Substitutions in a minibinder against a Triticinae WLM domain-containing protein

The target is a WLM domain-containing protein from Triticinae, possibly just one domain of it.

Target sequence: MEVGDLHKVWEIRALKRKPEEPAARALLNRVAKQVQPIMRRRKWRVKVLSEFSPKNPRLLGLNVNRGVEVKLRLRRDGRDLDFIPYEEVLDTMLHELAHNARGPHDAQFYKLWDELRKTELIL

Starting binder sequence: MRKPIIYVEEDEFGERQRYLAFWDEYDGEPDVYAYEIDDDSSDAIRHHGFSEEELEEMRRLLREAQ

Modelled complex:
């Protein structure tokens, strides 16, 4: 039994009515695995990590109730087979994870998000 | 100034879900943080640096959505 079992993504849900559902699930799973160490260190939980396709094409992610559900756009709007590059999806995930700690987009939120980016997106 | 709103999302099966949400902008892009209306989200809301004015507006919207 691992110490960090509570501080992880518990469930992954891809959209079922889109093509290439296995690829979408694999992308979500890859994100979940990569952020697991951050979530463990910061004691964050995500009950459900899901794909969504909101009507506003500019909306890339959503955090509901501090990690009860985190939703990510995985495909370019109107182009269901055109997956968003992994690093962009990961950056959206880091943004939504920062909402586990900060609701408003204030200086503390942006500082946290920048710290997460430096850990995971350093090039 | 940011304001909370009732945000409605329709899933792939046509089911509608309502959220209490801040629809904000970051560098010209929409950025949304949401709470379920039908759950007690008061503790999550209080933890995250909202002003008392924002909290009062959120409470008003929750009462009206009930």
């Amino acid at each position: 039994m691992e110490v960090g079992d509570l501080h992880k993504v518990w469930e992954i849900r891809a959209l079922k009515r889109k093509p290439e559902e296995p690829a979408a699930r694999a992308l979500l799973n890859r994100v979940a695995k990569q952020v697991q160490p951050i979530m463990r260190r910061r004691k964050w939980r995500v009950k459900v990590l899901s794909e969504f396709s909101p009507k506003n094409p500019r909306l890339l992610g959503l955090n509901v109730n501090r990690g009860v559900e985190v939703k990510l756009r995985l495909r370019r709007d109107g182009r269901d087979l055109d997956f968003i590059p992994y690093e962009e999806v990961l950056d959206t995930m880091l943004h939504e994870l920062a909402h586990n700690a900060r609701g408003p987009h204030d200086a503390q939120f942006y500082k946290l998000w920048d710290e997460l980016r430096k850990t995971e997106l350093i090039l | 100034m940011r304001k909370p709103i009732i945000y409605v999302e329709e899933d792939e099966f046509g089911e509608r879900q309502r959220y209490l949400a801040f629809w904000d902008e970051y560098d010209g892009e929409p950025d949304v943080y949401a709470y379920e209306i039908d759950d007690d989200s008061s503790d999550a809301i209080r933890h995250h640096g909202f002003s008392e004015e924002e909290l009062e507006e959120m409470r008003r919207l929750l009462r009206e959505a009930q």

All structures and effects described here are computational predictions of the interface, not measurements.

Step 1 introduces Glu12→Val + Tyr26→Glu into the binder, and the pair is expected to hurt. The binder's Glu12 lies in a loop against target Leu15, Lys16 and Arg17, hydrogen-bonding to the backbone of the latter two, which a valine side chain cannot do. Its Tyr26 rests on target Tyr110 and Trp113, an aromatic surface less suited to glutamate. The variant has no reliable placement, and either change could be responsible.

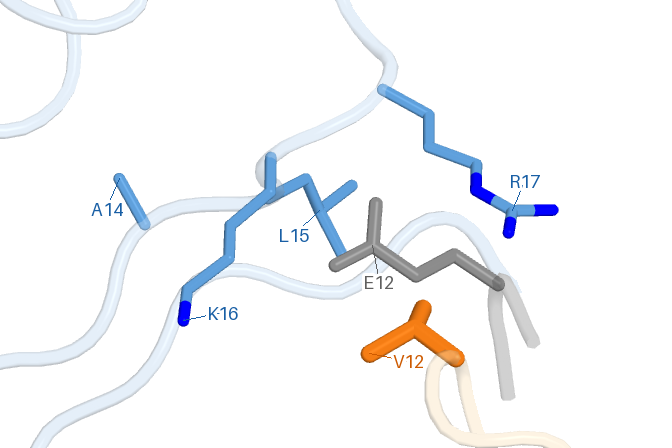
Glu12→Val overlaid on the earlier pose near target Leu15, Lys16 and Arg17, with the old side chain gray, the new one orange and target residues blue. These views use one predicted model apiece and draw its polar contacts as dashes; the text follows the consensus of the predictions, so the two can differ.

With Asp31→His + Ⅰ­His48→Glu in step 2, computed binding is essentially unchanged. Asp31, on the binder's third strand, hydrogen-bonds to target His95 and His105 but sits near the like charge of Glu96. Histidine instead bonds to that glutamate and lies against target Thr92 and His95. In the binder's helix, Glu48 exchanges packing on target Arg66, Arg102 and Gly103 for a salt bridge to Arg66. Gains and losses apparently cancel, and the starting design remains the incumbent.

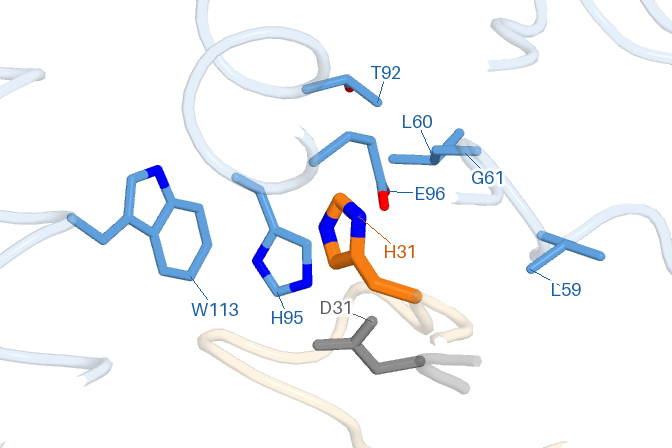
Asp31→His with target Thr92, His95 and Glu96.

Step 3, Glu12→His + His47→Gln, underperforms in silico, with no dependable bound structure. The binder's His47 only grazes target Arg66, so it has little to lose. Suspicion falls more on position 12, where an imidazole may be unable to reproduce the carboxylate's bonds to the target backbone.

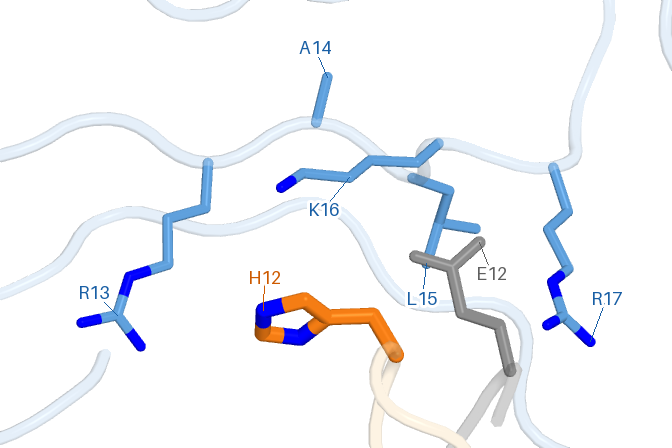
Glu12→His superimposed on the earlier pose beside target Leu15, Lys16 and Arg17.

Phe13→Glu + Glu29→Pro, in step 4, is predicted to be neutral. The binder's Phe13 leans on target Lys16 and Arg17, whereas glutamate finds no lasting partner. In another binder loop, Pro29 gives up the salt bridge to target Arg58 and settles against Leu60. Neither original side chain seems indispensable in this pose, but the incumbent stays.

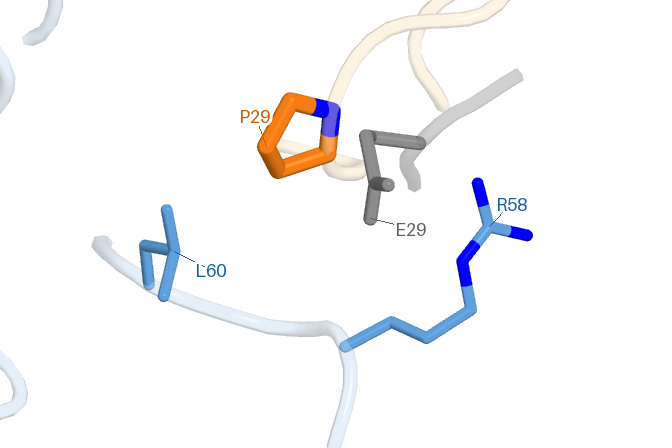
Glu29→Pro near target Arg58 and Leu60.

In step 5, Asp31→Ser + Glu36→Ala makes the modelled interface improve. The binder shifts, and Ser31 lies against target Leu60, with no charge left to oppose Glu96. Where Glu36 packed on target Val64 and Asn65, Ala36 touches Leu62 and pairs its backbone with Asn63 and Asn65. Smaller side chains may let the binder's third strand settle better along the target's strand, although their separate effects are unknown. Both substitutions enter the incumbent.

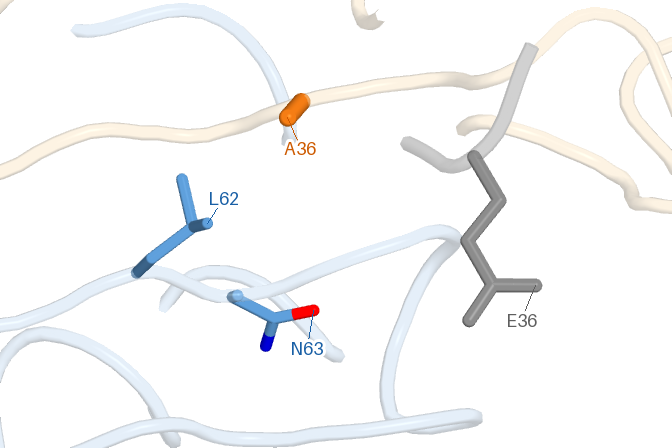
Glu36→Ala beside target Leu62 and Asn63, with the old binder overlaid on the new pose.

Step 6 tries Glu12→Leu + Ala36→Val, which is predicted to be strongly deleterious. No convincing complex emerges. Leucine removes the side-chain hydrogen bonds from binder position 12 to the backbone of target Lys16 and Arg17. Valine adds a branch where the binder's strand runs close to target Leu62, so crowding may contribute too.

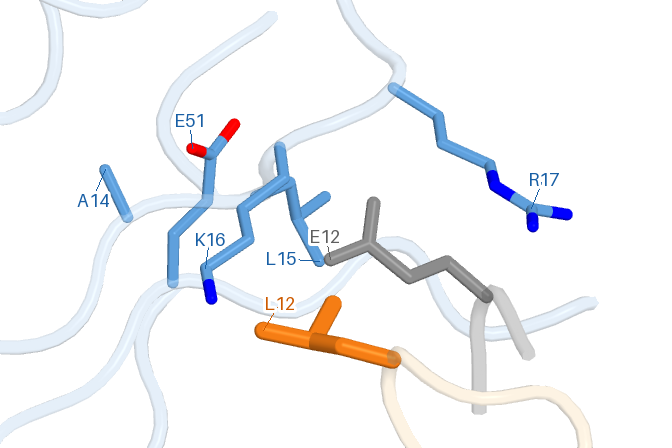
Glu12→Leu laid onto the earlier pose, with target Leu15, Lys16 and Arg17.

Computed binding goes down sharply with Tyr19→Trp + Phe50→Tyr in step 7. Tyr19, on the binder's second strand, covers target Val64 and hydrogen-bonds to Lys71; tryptophan is larger and lacks that hydroxyl. The binder's Phe50 rests on target Gly103 and Pro104, where an added hydroxyl might not fit. The variant's pose is too uncertain to distinguish these explanations.

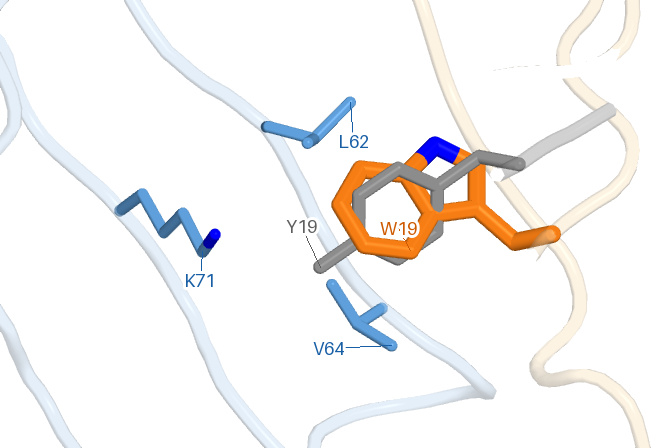
Tyr19→Trp with target Leu62, Val64 and Lys71.

For step 8, Ala36→Met + Asp38→His, the modelled interface deteriorates. Binder Met36 keeps a backbone bond to target Asn65 but loses alanine's contact with Leu62 and its pairing with Asn63. In the following binder loop, Asp38 hydrogen-bonds to target Asn65, while histidine makes no persistent contact. Binder residues 30 to 32 also lose contacts with target Arg58 and Leu60, suggesting that the whole strand is disturbed.

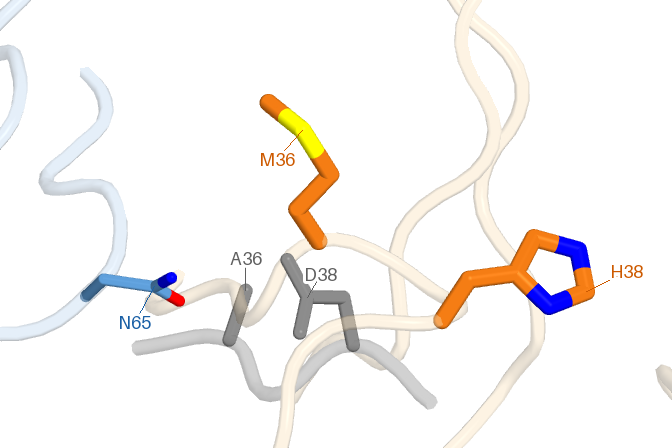
Ala36→Met + Asp38→His near target Asn65, with the old binder placed on the new pose.

Step 9 brings Pro30→Arg + Ser31→His, a pair predicted to be beneficial. Locally there is little to explain this: binder Arg30 loses proline's backbone bond to target Arg58, and His31 lies on target Leu60 as serine did. Further away, binder Asp24 gains a hydrogen bond to target His95, while binder Glu25 loses its salt bridge to Arg58. Removing proline frees a backbone NH and may let the loop adjust. Both changes are carried forward.

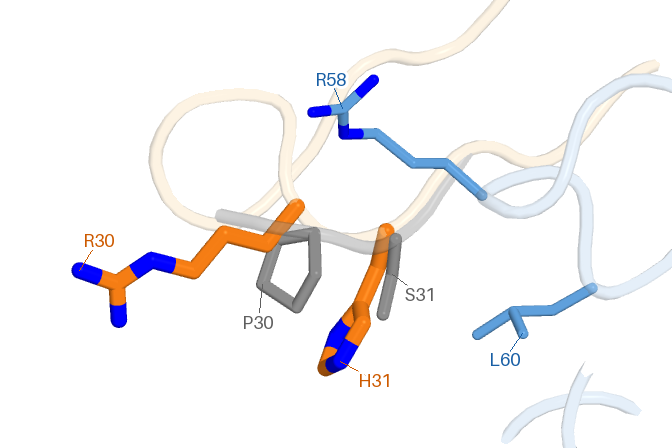
Pro30→Arg + Ser31→His alongside target Arg58 and Leu60.

Glu9→Asp + Glu29→Pro, step 10, is expected to hurt considerably. Glu9, on the binder's first strand, forms a salt bridge with target Lys71. Aspartate, one methylene shorter, loses it and merely brushes target Phe52 and Pro54, while the binder's nearby Glu12 loses contacts with target Leu15 and Lys16. Binder Pro29 retains the backbone bond to target Arg58, so inadequate reach at position 9 is the likelier cause.

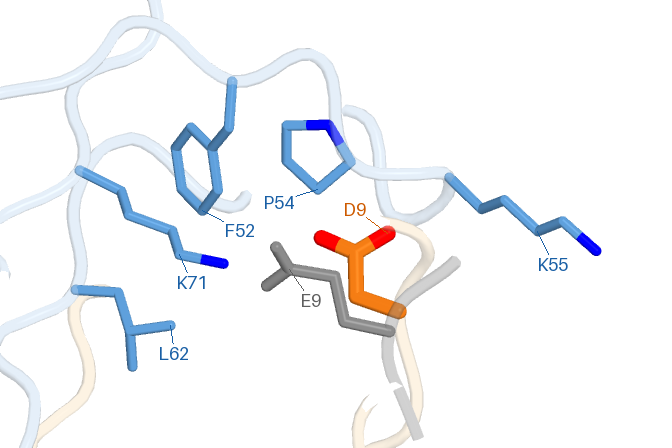
Glu9→Asp with target Phe52, Pro54 and Lys71.

Step 11 combines Glu29→Pro + Tyr33→Gln and underperforms badly in silico. In the incumbent, the binder's Tyr33 nestles among target Leu60, Thr92, His95 and Trp113. Glutamine lies against target Asn63 and His99 instead, and probably cannot replace the ring's broad packing surface. Binder Pro29 also loses the backbone bond to target Arg58, so the blame may be shared.

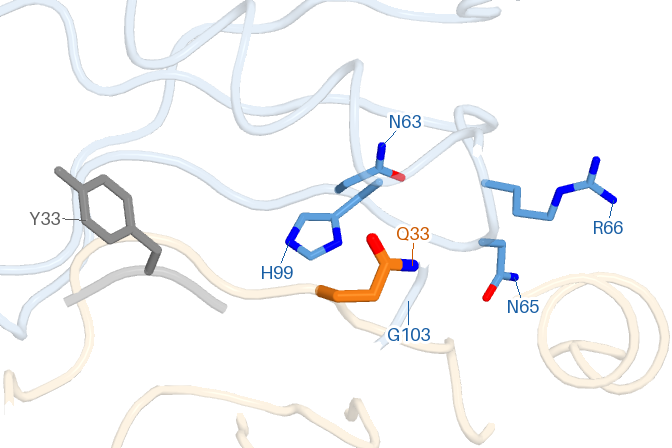
Tyr33→Gln near target Asn63 and His99, with the old binder superimposed on the new pose.

With Glu12→Ser + Ala34→Thr in step 12, computed binding falls steeply, and the binder has no well-defined position. Serine can form hydrogen bonds, but is probably too short to bridge from binder position 12 to the target backbone. The binder's Ala34 pairs through its main chain with target Gly61 and Asn63, and a branched threonine could disturb that close approach.

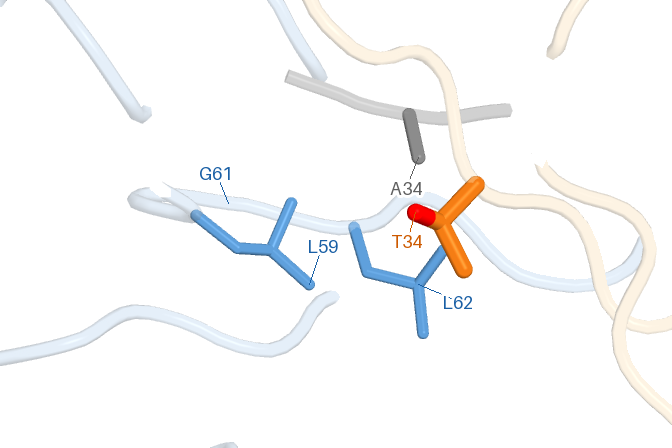
Ala34→Thr overlaid on the earlier pose beside target Leu59, Gly61 and Leu62.

At step 13, His47→Gln + His48→Glu is expected to help greatly. Binder Gln47 now packs against target Arg66, which histidine scarcely reached. Binder Glu48 gives up packing on target residues 101 to 103, but forms a salt bridge with Arg66 and hydrogen-bonds to the Gly103 backbone. The pose shifts, pairing the backbone of binder Arg30 with target Leu60 and bringing binder Arg2 onto target Pro104.

An acid and an amide are sensible partners for an arginine. Yet each substitution appeared earlier in a pair that brought no gain, so the benefit may depend on their combination or on the changes accumulated since. Both join the incumbent.

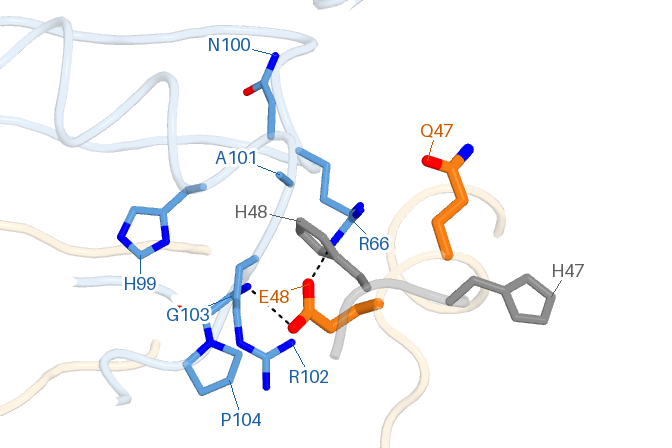
His47→Gln + His48→Glu with target Arg66, Gly103 and neighbouring residues.

The modelled interface deteriorates markedly in step 14, with Tyr33→Gln + Ala44→Glu. In the present pose, binder Tyr33 spans target His99, Gly103 and Pro104, of which glutamine keeps only His99. The binder's helical Ala44 fits against target Asn65 and Arg66, but glutamate makes no stable contact despite the nearby positive charge. Binder Glu48 loses its bonds to target Arg66 and Gly103 as well, suggesting that the helix is displaced.

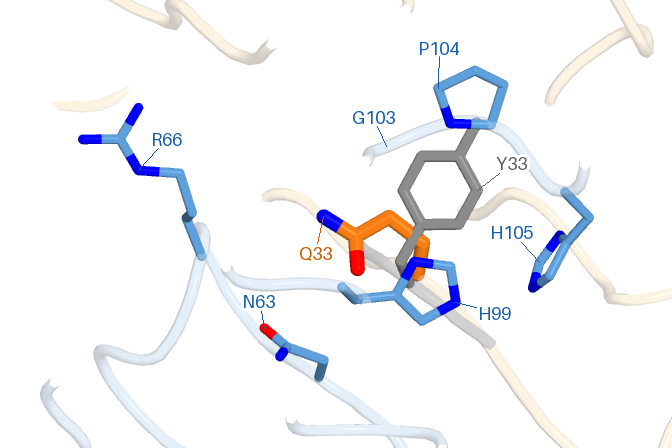
Tyr33→Gln beside target His99, Gly103 and Pro104.

Step 15, Phe13→Arg + Glu29→Gln, is predicted to be highly deleterious. Binder Phe13 lies on target Arg17, and arginine, bringing a like charge, stays away. Binder Gln29 touches target Leu60 in place of glutamate's salt bridge to Arg58 and hydrogen bond to Asn56. Both positions tolerated change in step 4, so the added positive charge or the altered pose may be what matters here.

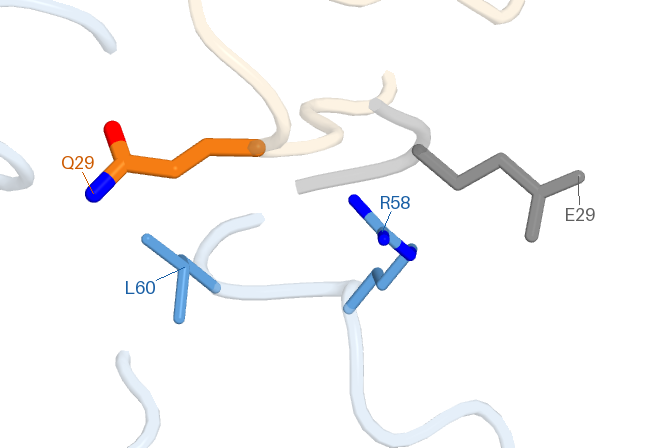
Glu29→Gln near target Arg58 and Leu60, with the old binder laid onto the new pose.

In step 16, Glu12→His + Ala36→Arg sends computed binding far down, leaving no trustworthy pose. The binder again loses the carboxylate that holds the backbone of target Lys16 and Arg17. Arginine also puts a long, charged side chain where binder Ala36 makes a backbone bond to target Asn65. Either could unsettle the complex.

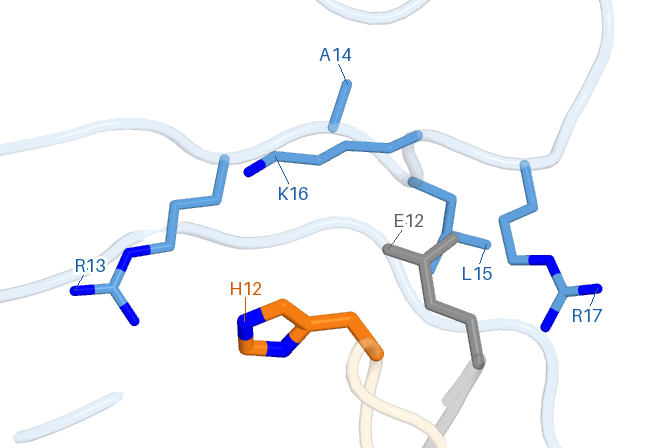
Glu12→His placed on the earlier pose next to target Leu15, Lys16 and Arg17.

Step 17 applies Glu9→Asp + Glu29→Pro to the current incumbent, and it underperforms severely in silico. This time the binder cannot be placed with any confidence. Aspartate probably falls short of the salt bridge that binder Glu9 makes to target Lys71 while lying on Phe52. Proline also removes the binder side chain that now engages target Asn56 and Arg58.

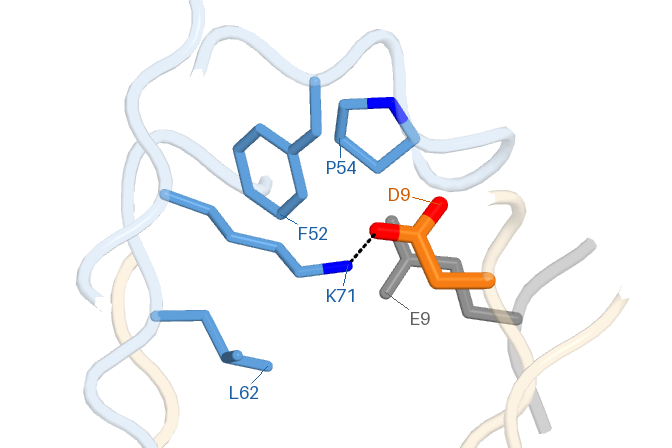
Glu9→Asp among target Phe52, Pro54, Leu62 and Lys71.

The best design overall is the one from step 13, carrying Pro30→Arg + Asp31→His + Glu36→Ala + His47→Gln + His48→Glu relative to the start. It is predicted to bind far better than the starting design, with a confidently modelled interface.

Final binder sequence: MRKPIIYVEEDEFGERQRYLAFWDEYDGERHVYAYAIDDDSSDAIRQEGFSEEELEEMRRLLREAQ

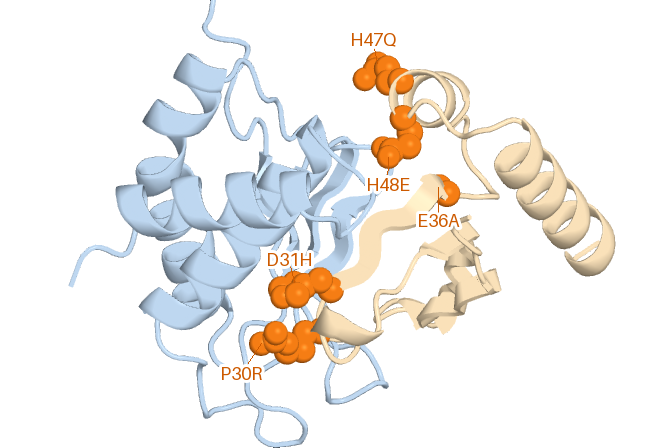
The whole final complex, with the target pale blue, the binder pale orange and the side chains that differ from the start as orange spheres.

The predictions favor a binder that pairs its backbone along target residues 60 to 65, using binder positions 30, 32, 34 and 36. Along this strand they favor histidine at 31 facing target Glu96, valine at 32 against Leu59 and Leu62, an aromatic ring at 33 over His99, Gly103 and Pro104, and small alanines at 34 and 36. In the binder's helix, they favor a small residue at 44, with glutamine at 47 and glutamate at 48 around target Arg66.

Elsewhere, the models favor full-length glutamates at binder position 9, for target Lys71, and position 12, for the backbone of Lys16 and Arg17. Binder Tyr19 supplies both a ring for target Val64 and a hydroxyl for Lys71, and in this pose Glu29 suits target Arg58.

Because substitutions came in pairs, each preference is an inference. The predictions argue against replacing the binder's Glu12, shortening Glu9, removing the ring at 33, enlarging 19, 34, 36 or 44, and placing a positive charge opposite target Arg17.